Interviewer: The target is an Hpt domain-containing protein from a Rhodospirillaceae bacterium.

Target sequence: MAGFKGTGETIVPRIDRSVVESLIGMLGSDSVHAFIAEFLELAGSQRGLLEAAYQSGDNETLYRESHNLVSTAGNLGVKRTSRLADAVQVAVRLEDTEAIGPAVKALLTELDAMVDELPALIDEAVAA

Starting minibinder: EVVARRRLKEKYQKELKKIAKSEDSETAFARVFFFLIRIFYDEDDDYEDYEFYVKIKDNWYEFIFTRSKDGKYVRIERIRKVDEPQ

Predicted structure:
């Protein structure tokens, strides 16, 4: 299985189909759509917090919000977002100051793309 | 109405009741799910229960979470409709 391992490797898929299918089995498709809609609302708010925290050097907020996002995205199968959020919280936890900026920028870029693409990806998974 | 069983600290039960004000049961359901994850996010609480019973509209639901081995992340294991807990 291809995954995000660094530059030059295959990109981690935006969704993990097996996680999404498990949620559909557990909740039904209407509830999955509602969970995704609520996730997108929360993630939008978190994007703003992450950007502001990076600009101000507020590493506590960077850690807190990225750590939460690992779990919320991970539980919904929003895999690429979860992995990029993990990179942020790891960089902050390790005090790897050179890695924090690139990790935050990658996460913010993916959040923007994910917000646009996720509804269609979920619709495809539900239809299958 | 969303009502948590006594396994939640009072402060979380109060917040969960506020979330229950959503008119749409699907939205209330989603908000409960994300709030329960938020509880695990803040590791400063002495939260010991991994099992929640929440009433959403006319139904009771059981939410079961597990923590990762390092204790830092939570994963939903099961959500199911249940009879009113005793």
């Amino acid at each position: 299985m291809a995954g995000f391992k660094g530059t030059g490797e295959t990109i981690v898929p935006r969704i993990d189909r097996s996680v999404v299918e498990s949620l559909i089995g557990m909740l039904g498709s209407d509830s999955v759509h509602a969970f995704i809609a609520e996730f997108l609302e929360l993630a939008g708010s978190q994007r703003g917090l992450l950007e502001a925290a990076y600009q101000s050097g507020d590493n506590e907020t960077l850690y807190r919000e990225s750590h939460n996002l690992v779990s919320t995205a991970g539980n919904l199968g929003v895999k690429r977002t979860s992995r990029l959020a993990d990179a942020v919280q790891v960089a902050v936890r390790l005090e790897d100051t050179e890695a924090i900026g690139p990790a935050v920028k990658a996460l913010l870029t993916e959040l923007d793309a994910m917000v646009d693409e996720l509804p269609a990806l979920i619709d495809e998974a539900v239809a299958a | 109405e969303v009502v948590a069983r006594r396994r939640l600290k009072e402060k979380y039960q109060k917040e969960l009741k506020k979330i229950a004000k959503s008119e749409d049961s699907e939205t209330a359901f989603a908000r409960v799910f994300f709030f329960l994850i938020r509880i695990f996010y803040d590791e400063d609480d002495d939260y010991e229960d991994y099992e929640f019973y929440v009433k959403i509209k006319d139904n009771w639901y059981e939410f079961i979470f597990t923590r990762s081995k390092d204790g830092k992340y939570v994963r939903i294991e099961r959500i199911r409709k249940v009879d009113e807990p005793q």

Designer: All structures and binding outcomes here are computed predictions, with no experiment behind them.

Interviewer: Does I37->S/R38->I/R75->V/I76->V in the binder damage binding?

Designer: It does; predicted binding suffers. On the binder's second helix, S37 trades nonpolar contact with target N75 for hydrogen bonds to target S71 and N75, while I38 reaches target T72. Binder I79 loses target M26. No single replacement can be blamed, and the starting design remains the template for further changes.

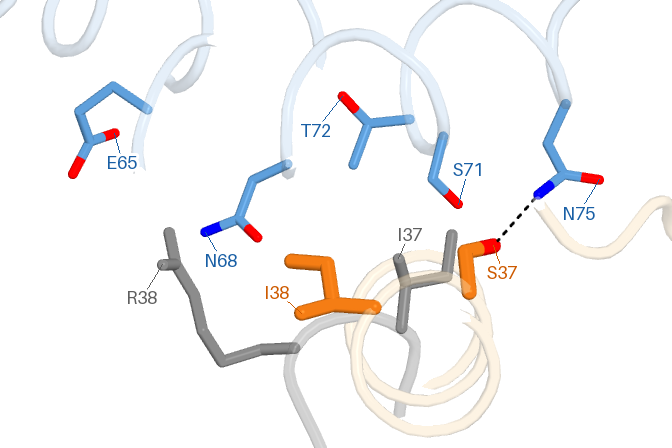
Binder I37->S/R38->I, with old side chains gray, new ones orange, and target residues including N68, S71, T72 and N75 blue. Only one of the repeated predictions is pictured each time, with dashes for its possible hydrogen bonds; the description keeps to bonds found in a majority of the models.

Interviewer: Does R31->D/F33->L/F34->D/R75->F tighten or loosen the modelled complex?

Designer: It loosens it greatly, leaving no reliable binding arrangement. Binder F34 normally nestles among target F35, F39, L42 and L76, and binder R31 pairs with target E38. The aspartates plausibly put charge into an oily patch and repel that glutamate.

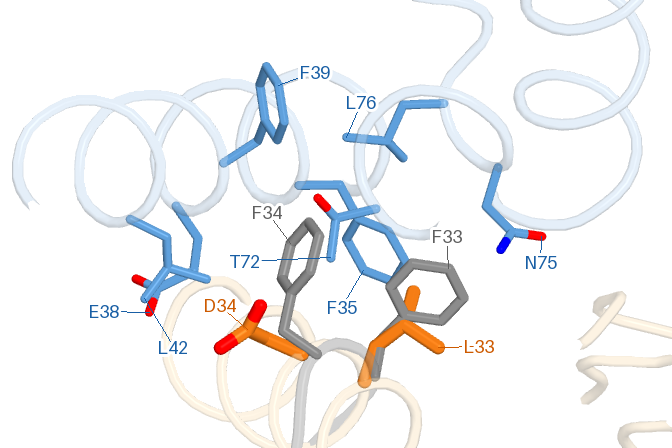
Binder F34->D/F33->L overlaid on the earlier pose, near target F35, F39, L42 and L76.

Interviewer: Does R31->K/R38->I/K72->P/I76->V make a weaker binder?

Designer: Not weaker, just about equivalent in the prediction. Binder K31 touches target E38 without the salt bridge, while P72 shifts the binder loop's backbone hydrogen bond from target H67 to S71. Gains and losses may cancel. The template stays.

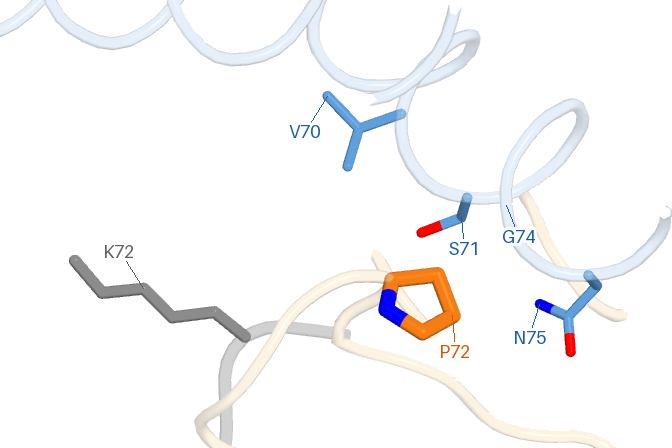
Binder K72->P near target V70, S71 and G74, with the old binder overlaid on the new pose.

Interviewer: If the binder carried E26->P/A30->P/R31->K/F34->L, would binding get stronger?

Designer: No, it is predicted to weaken sharply, with no dependable placement on the target. Two prolines enter the binder helix lying against target S31, F35 and E38, and could distort it. Leucine may also underfill the space binder F34 occupies.

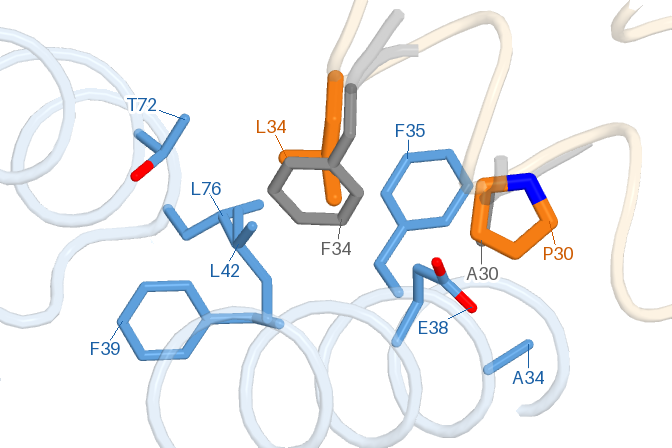
Binder F34->L/A30->P near target A34, F35, E38 and F39.

Interviewer: Suppose someone swaps in R38->S. Is that an upgrade?

Designer: No, more of a wash in the model. Binder R38 rests against target N68, whereas serine makes no lasting contact, so that interaction seems dispensable in this template. Arginine stays.

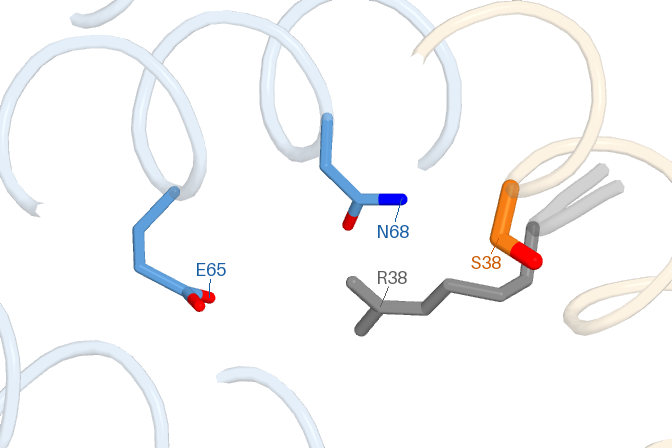
Binder R38->S near target E65 and N68.

Interviewer: Assess whether A30->Y/F33->M/R75->N/R78->T damages binding.

Designer: It does; predicted binding suffers badly, and the candidate's placement is uncertain. Binder A30 sits against target A34, F35 and E38, where tyrosine probably cannot fit. The binder also gives up the F33 ring beside target F35, so the cause may be shared.

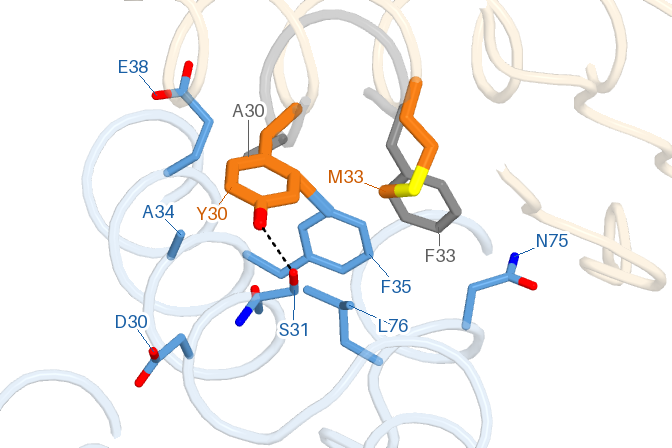
Binder A30->Y/F33->M near target A34, F35, E38 and N75.

Interviewer: Does A30->L alone tighten or loosen the complex?

Designer: It loosens the modelled complex drastically, leaving no trustworthy fit. Alanine's methyl group apparently suits the narrow gap against the target helix carrying A34, F35 and E38. Leucine is more hydrophobic, but its bulk probably holds the helices apart.

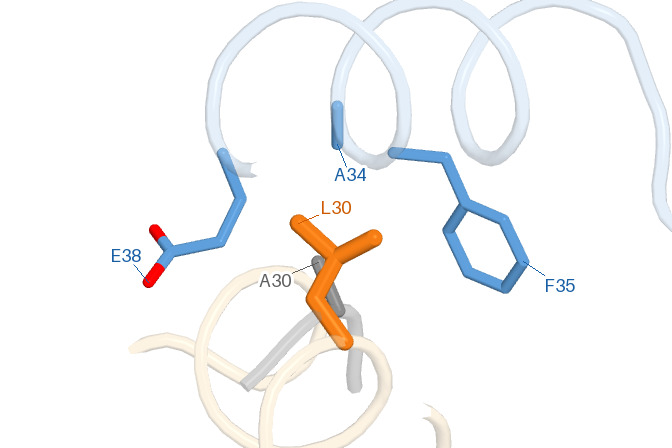
Binder A30->L near target A34, F35 and E38.

Interviewer: Is the binder weaker with E26->Q/F29->W/R31->H/F33->M?

Designer: Yes, far weaker by prediction, with no convincing complex. Binder F29 and F33 both touch target F35, and binder R31 supplies a positive partner for target E38. Reshaping the aromatic cluster while removing that charge may be too disruptive.

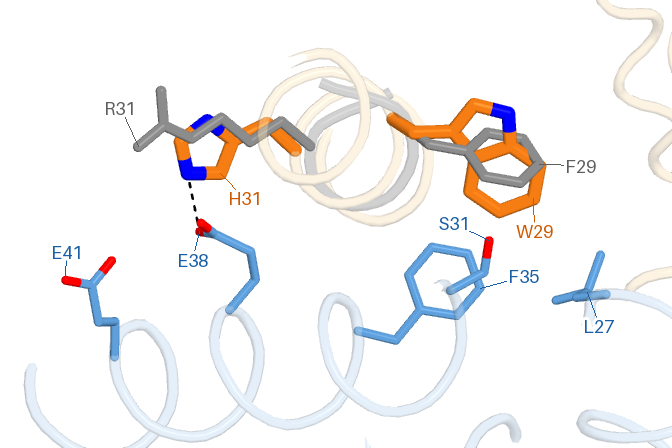
Binder F29->W/R31->H near target L27, S31, F35 and E38.

Interviewer: Would binding get stronger with E26->L?

Designer: Yes, it is predicted to get stronger. Binder E26 hydrogen-bonds to target S31 but lies beside the negatively charged target D30. Leucine rests against both without a charge, which may explain the gain, even though binder Y73 loses its hydrogen bond to target D86. This candidate becomes the template.

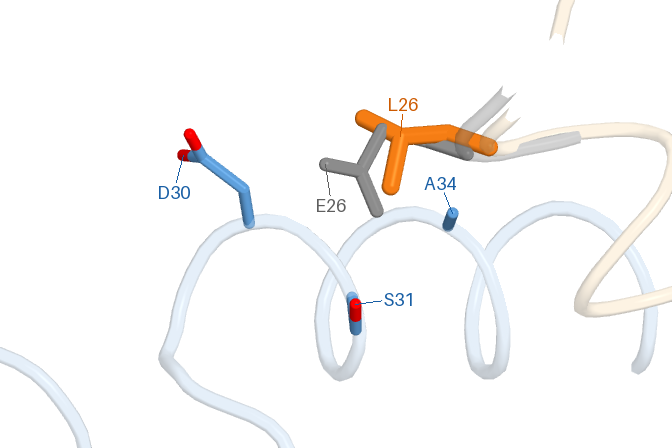
Binder E26->L near target D30, S31 and A34.

Interviewer: Suppose I37->Y/Y73->F/V74->I/E77->M goes in. Is that an upgrade?

Designer: No, a large predicted downgrade. Binder Y37 gains a hydrogen bond to target N75, but binder position 74 loses its backbone bond to target S71, and binder L26 and F33 shed contacts. Added bulk may shift the binder out of register.

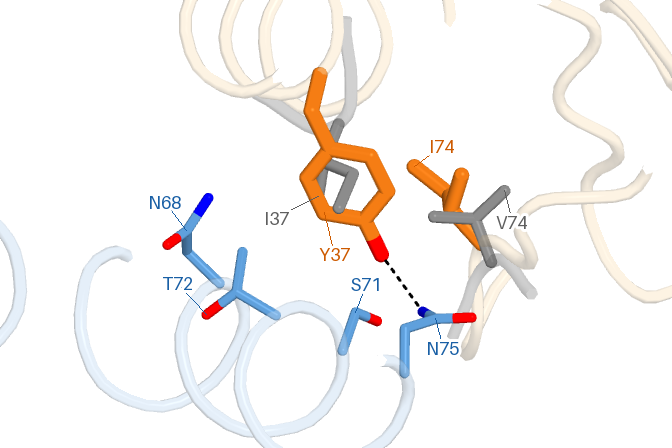
Binder I37->Y/V74->I near target S71, T72 and N75.

Interviewer: Does F29->Y/F34->L/R78->E/I79->R damage binding?

Designer: It does, severely in the model, and no credible arrangement emerges. Binder I79 lies against target M26, L27 and F35, a greasy surface that probably disfavors arginine. Binder F29 and F34 also touch target F35, so several of its neighbors change at once.

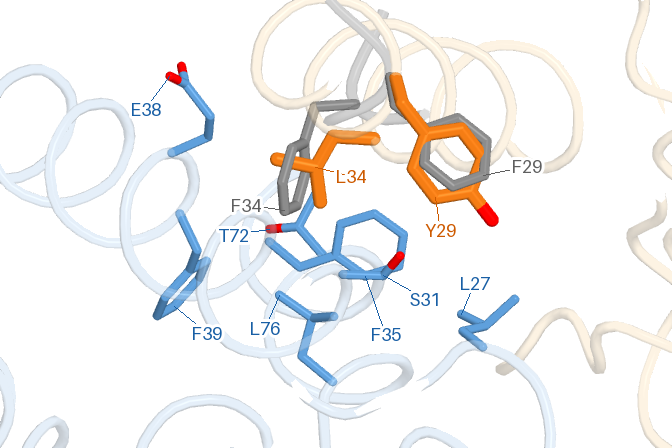
Binder F34->L/F29->Y near target L27, F35, F39 and L76.

Interviewer: Does R31->K tighten or loosen the complex?

Designer: Neither; the modelled complex holds about as well. Lysine keeps the salt bridge to target E38 here, suggesting that either positive side chain serves, although binder R38 slips off target N68. The template keeps R31.

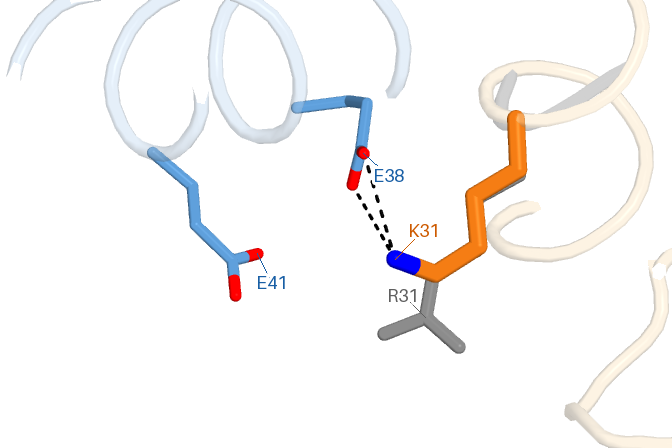
Binder R31->K near target E38 and E41.

Interviewer: Does R38->T make this a weaker binder?

Designer: Yes, a weaker one by prediction. In this template, binder R38 touches target N68 and forms a salt bridge with target E65, despite the positive target R64 nearby. Threonine only grazes N68. The starting design lacks that bridge, which may be why serine is tolerated there.

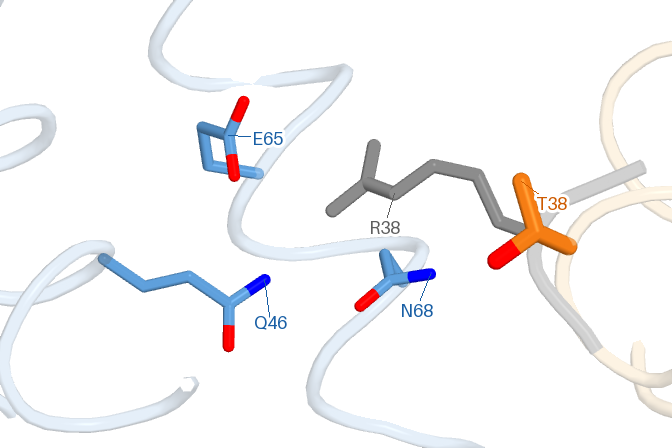
Binder R38->T near target Q46, E65 and N68.

Interviewer: If the binder carried I79->V, would binding get stronger?

Designer: No, it is expected to weaken instead. On the binder's fourth strand, valine still meets target M26 and L27 but no longer reaches target F35. Isoleucine's extra carbon seems to complete that hydrophobic cluster.

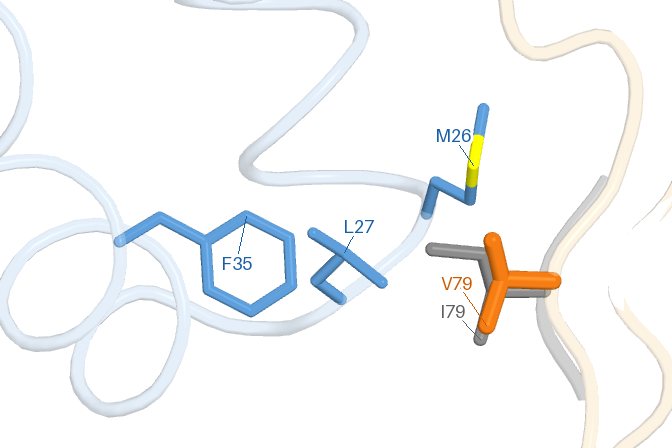
Binder I79->V near target M26, L27 and F35.

Interviewer: Would swapping in L26->I/F29->W/F33->H/I79->F be an upgrade?

Designer: No, a steep computed downgrade, without a reliable docking position. Binder positions 29, 33 and 79 surround target F35. Larger rings may crowd that cluster while histidine makes it more polar, but their effects cannot be separated.

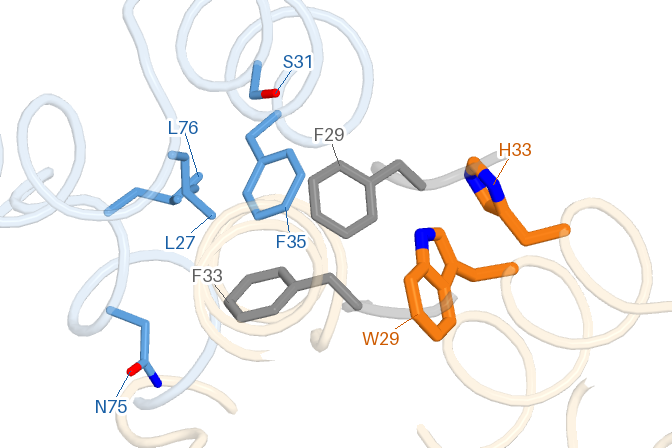
Binder F29->W/F33->H overlaid on the earlier pose, near target L27, F35 and N75.

Interviewer: Assess whether F29->V/F33->Y/R38->H/E77->V damages binding.

Designer: It does; predicted binding suffers. Binder V29 keeps target F35 but loses target L27 and S31, binder Y33 loses target N75, and binder H38 lacks the bridge to target E65. Thinner coverage across the site probably accounts for the decline.

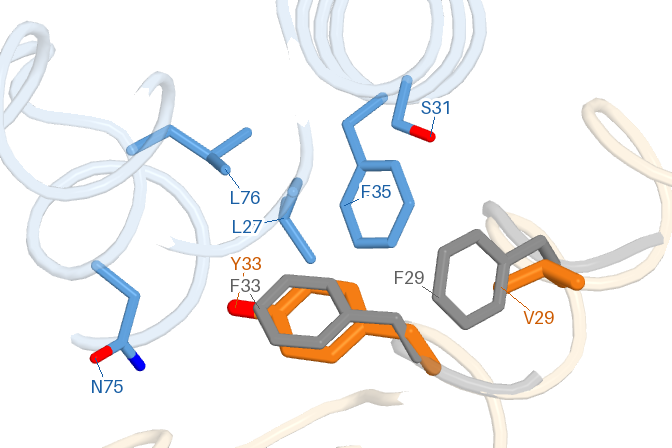
Binder F33->Y/F29->V near target L27, S31, F35 and N75.

Interviewer: Does L26->I/R38->Q/V74->T/E77->M tighten or loosen the complex?

Designer: It loosens the modelled complex considerably. Binder T74 preserves the backbone hydrogen bonds, but binder I26 loses target S31, binder Q38 gives up the bridge to target E65, and binder I79 parts from target F35. These losses may add up.

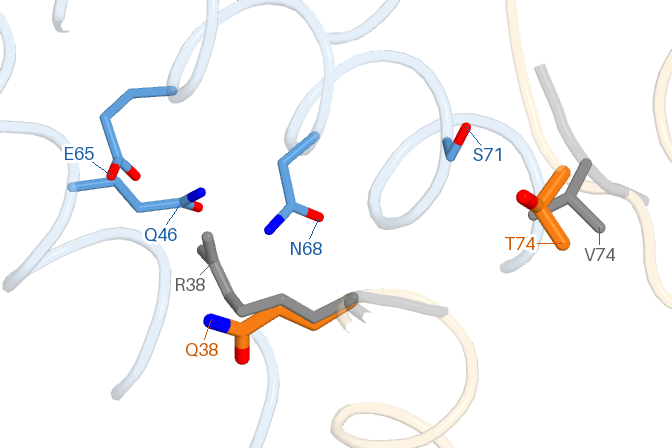
Binder R38->Q/V74->T near target E65, N68 and S71.

Interviewer: Is the binder weaker with Y41->N/S68->T/K72->P/I76->V?

Designer: Not weaker; stronger, in fact, by prediction. Binder P72 removes a positive charge near target R93 and bonds through its backbone to target S71, while neighboring binder Y73 gains contact with target H67 and a hydrogen bond to target D86. Binder N41 and V76 keep their hydrogen bonds to target S71 and N75 respectively, and binder T68 makes no lasting contact.

A better-seated loop may outweigh the contacts lost by binder F33 and V74. However, P72 and V76 also appear in an earlier candidate that brings no gain, so credit belongs to the combination. This becomes the template.

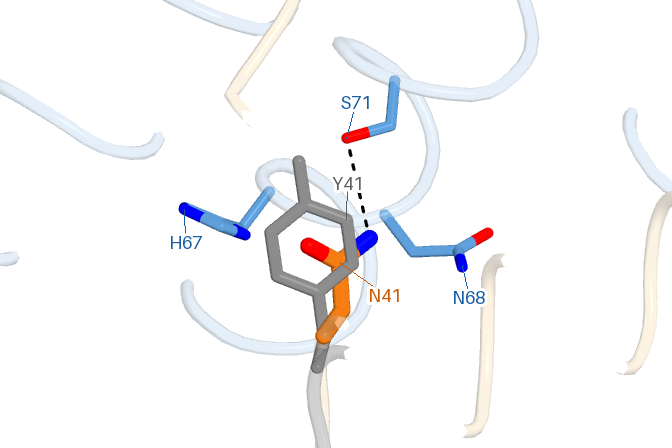
Binder Y41->N near target H67, N68 and S71.

Interviewer: Would binding get stronger with N41->M?

Designer: No, predicted binding stays about the same. Methionine exchanges the hydrogen bond to target S71 for close contact with target H67, N68 and S71, apparently an even trade. The template keeps N41.

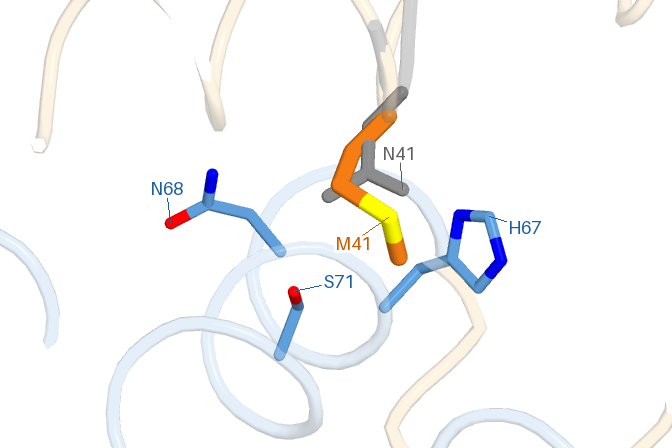
Binder N41->M near target H67, N68 and S71.

Interviewer: Which design comes out best overall?

Designer: The one carrying E26->L/Y41->N/S68->T/K72->P/I76->V. It is predicted to bind far better than the start, with a confidently modelled interface.

Its sequence: EVVARRRLKEKYQKELKKIAKSEDSLTAFARVFFFLIRIFNDEDDDYEDYEFYVKIKDNWYEFIFTRTKDGPYVRVERIRKVDEPQ

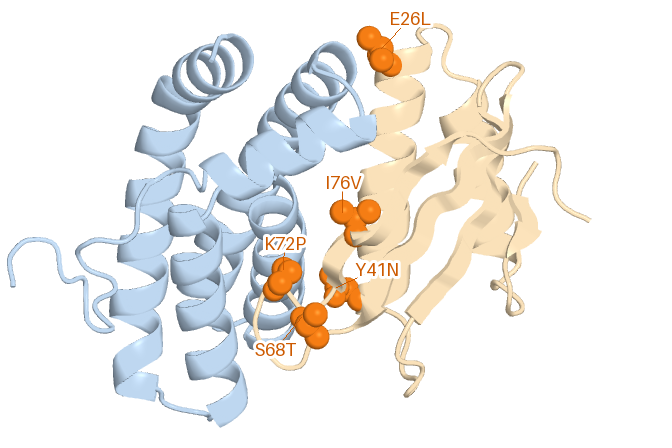
The final complex, with the target pale blue, the binder pale orange, and side chains that differ from the start as orange spheres.

Interviewer: What does this target want from a binder?

Designer: The predictions favor a closely fitted hydrophobic cluster around target F35, made of binder F29, F33, F34 and I79, with a small alanine at binder position 30. Single replacements support A30 and I79, while the case for the phenylalanines rests on contacts and combined changes.

Around that cluster, they favor leucine over glutamate at binder position 26 beside target D30, a positive side chain at 31 facing target E38, and arginine at 38 when it reaches target E65. They also favor the binder loop with P72 at target S71 and Y73 bonded to target D86 and Q89, followed by backbone bonds from binder V74 and V76 to target N75. Binder position 41 accepts asparagine or methionine.

They disfavor bulk at binder position 30 and a shorter side chain at 79. Less directly, they argue against prolines in the contact helix, and against charges or oversized rings in the hydrophobic cluster.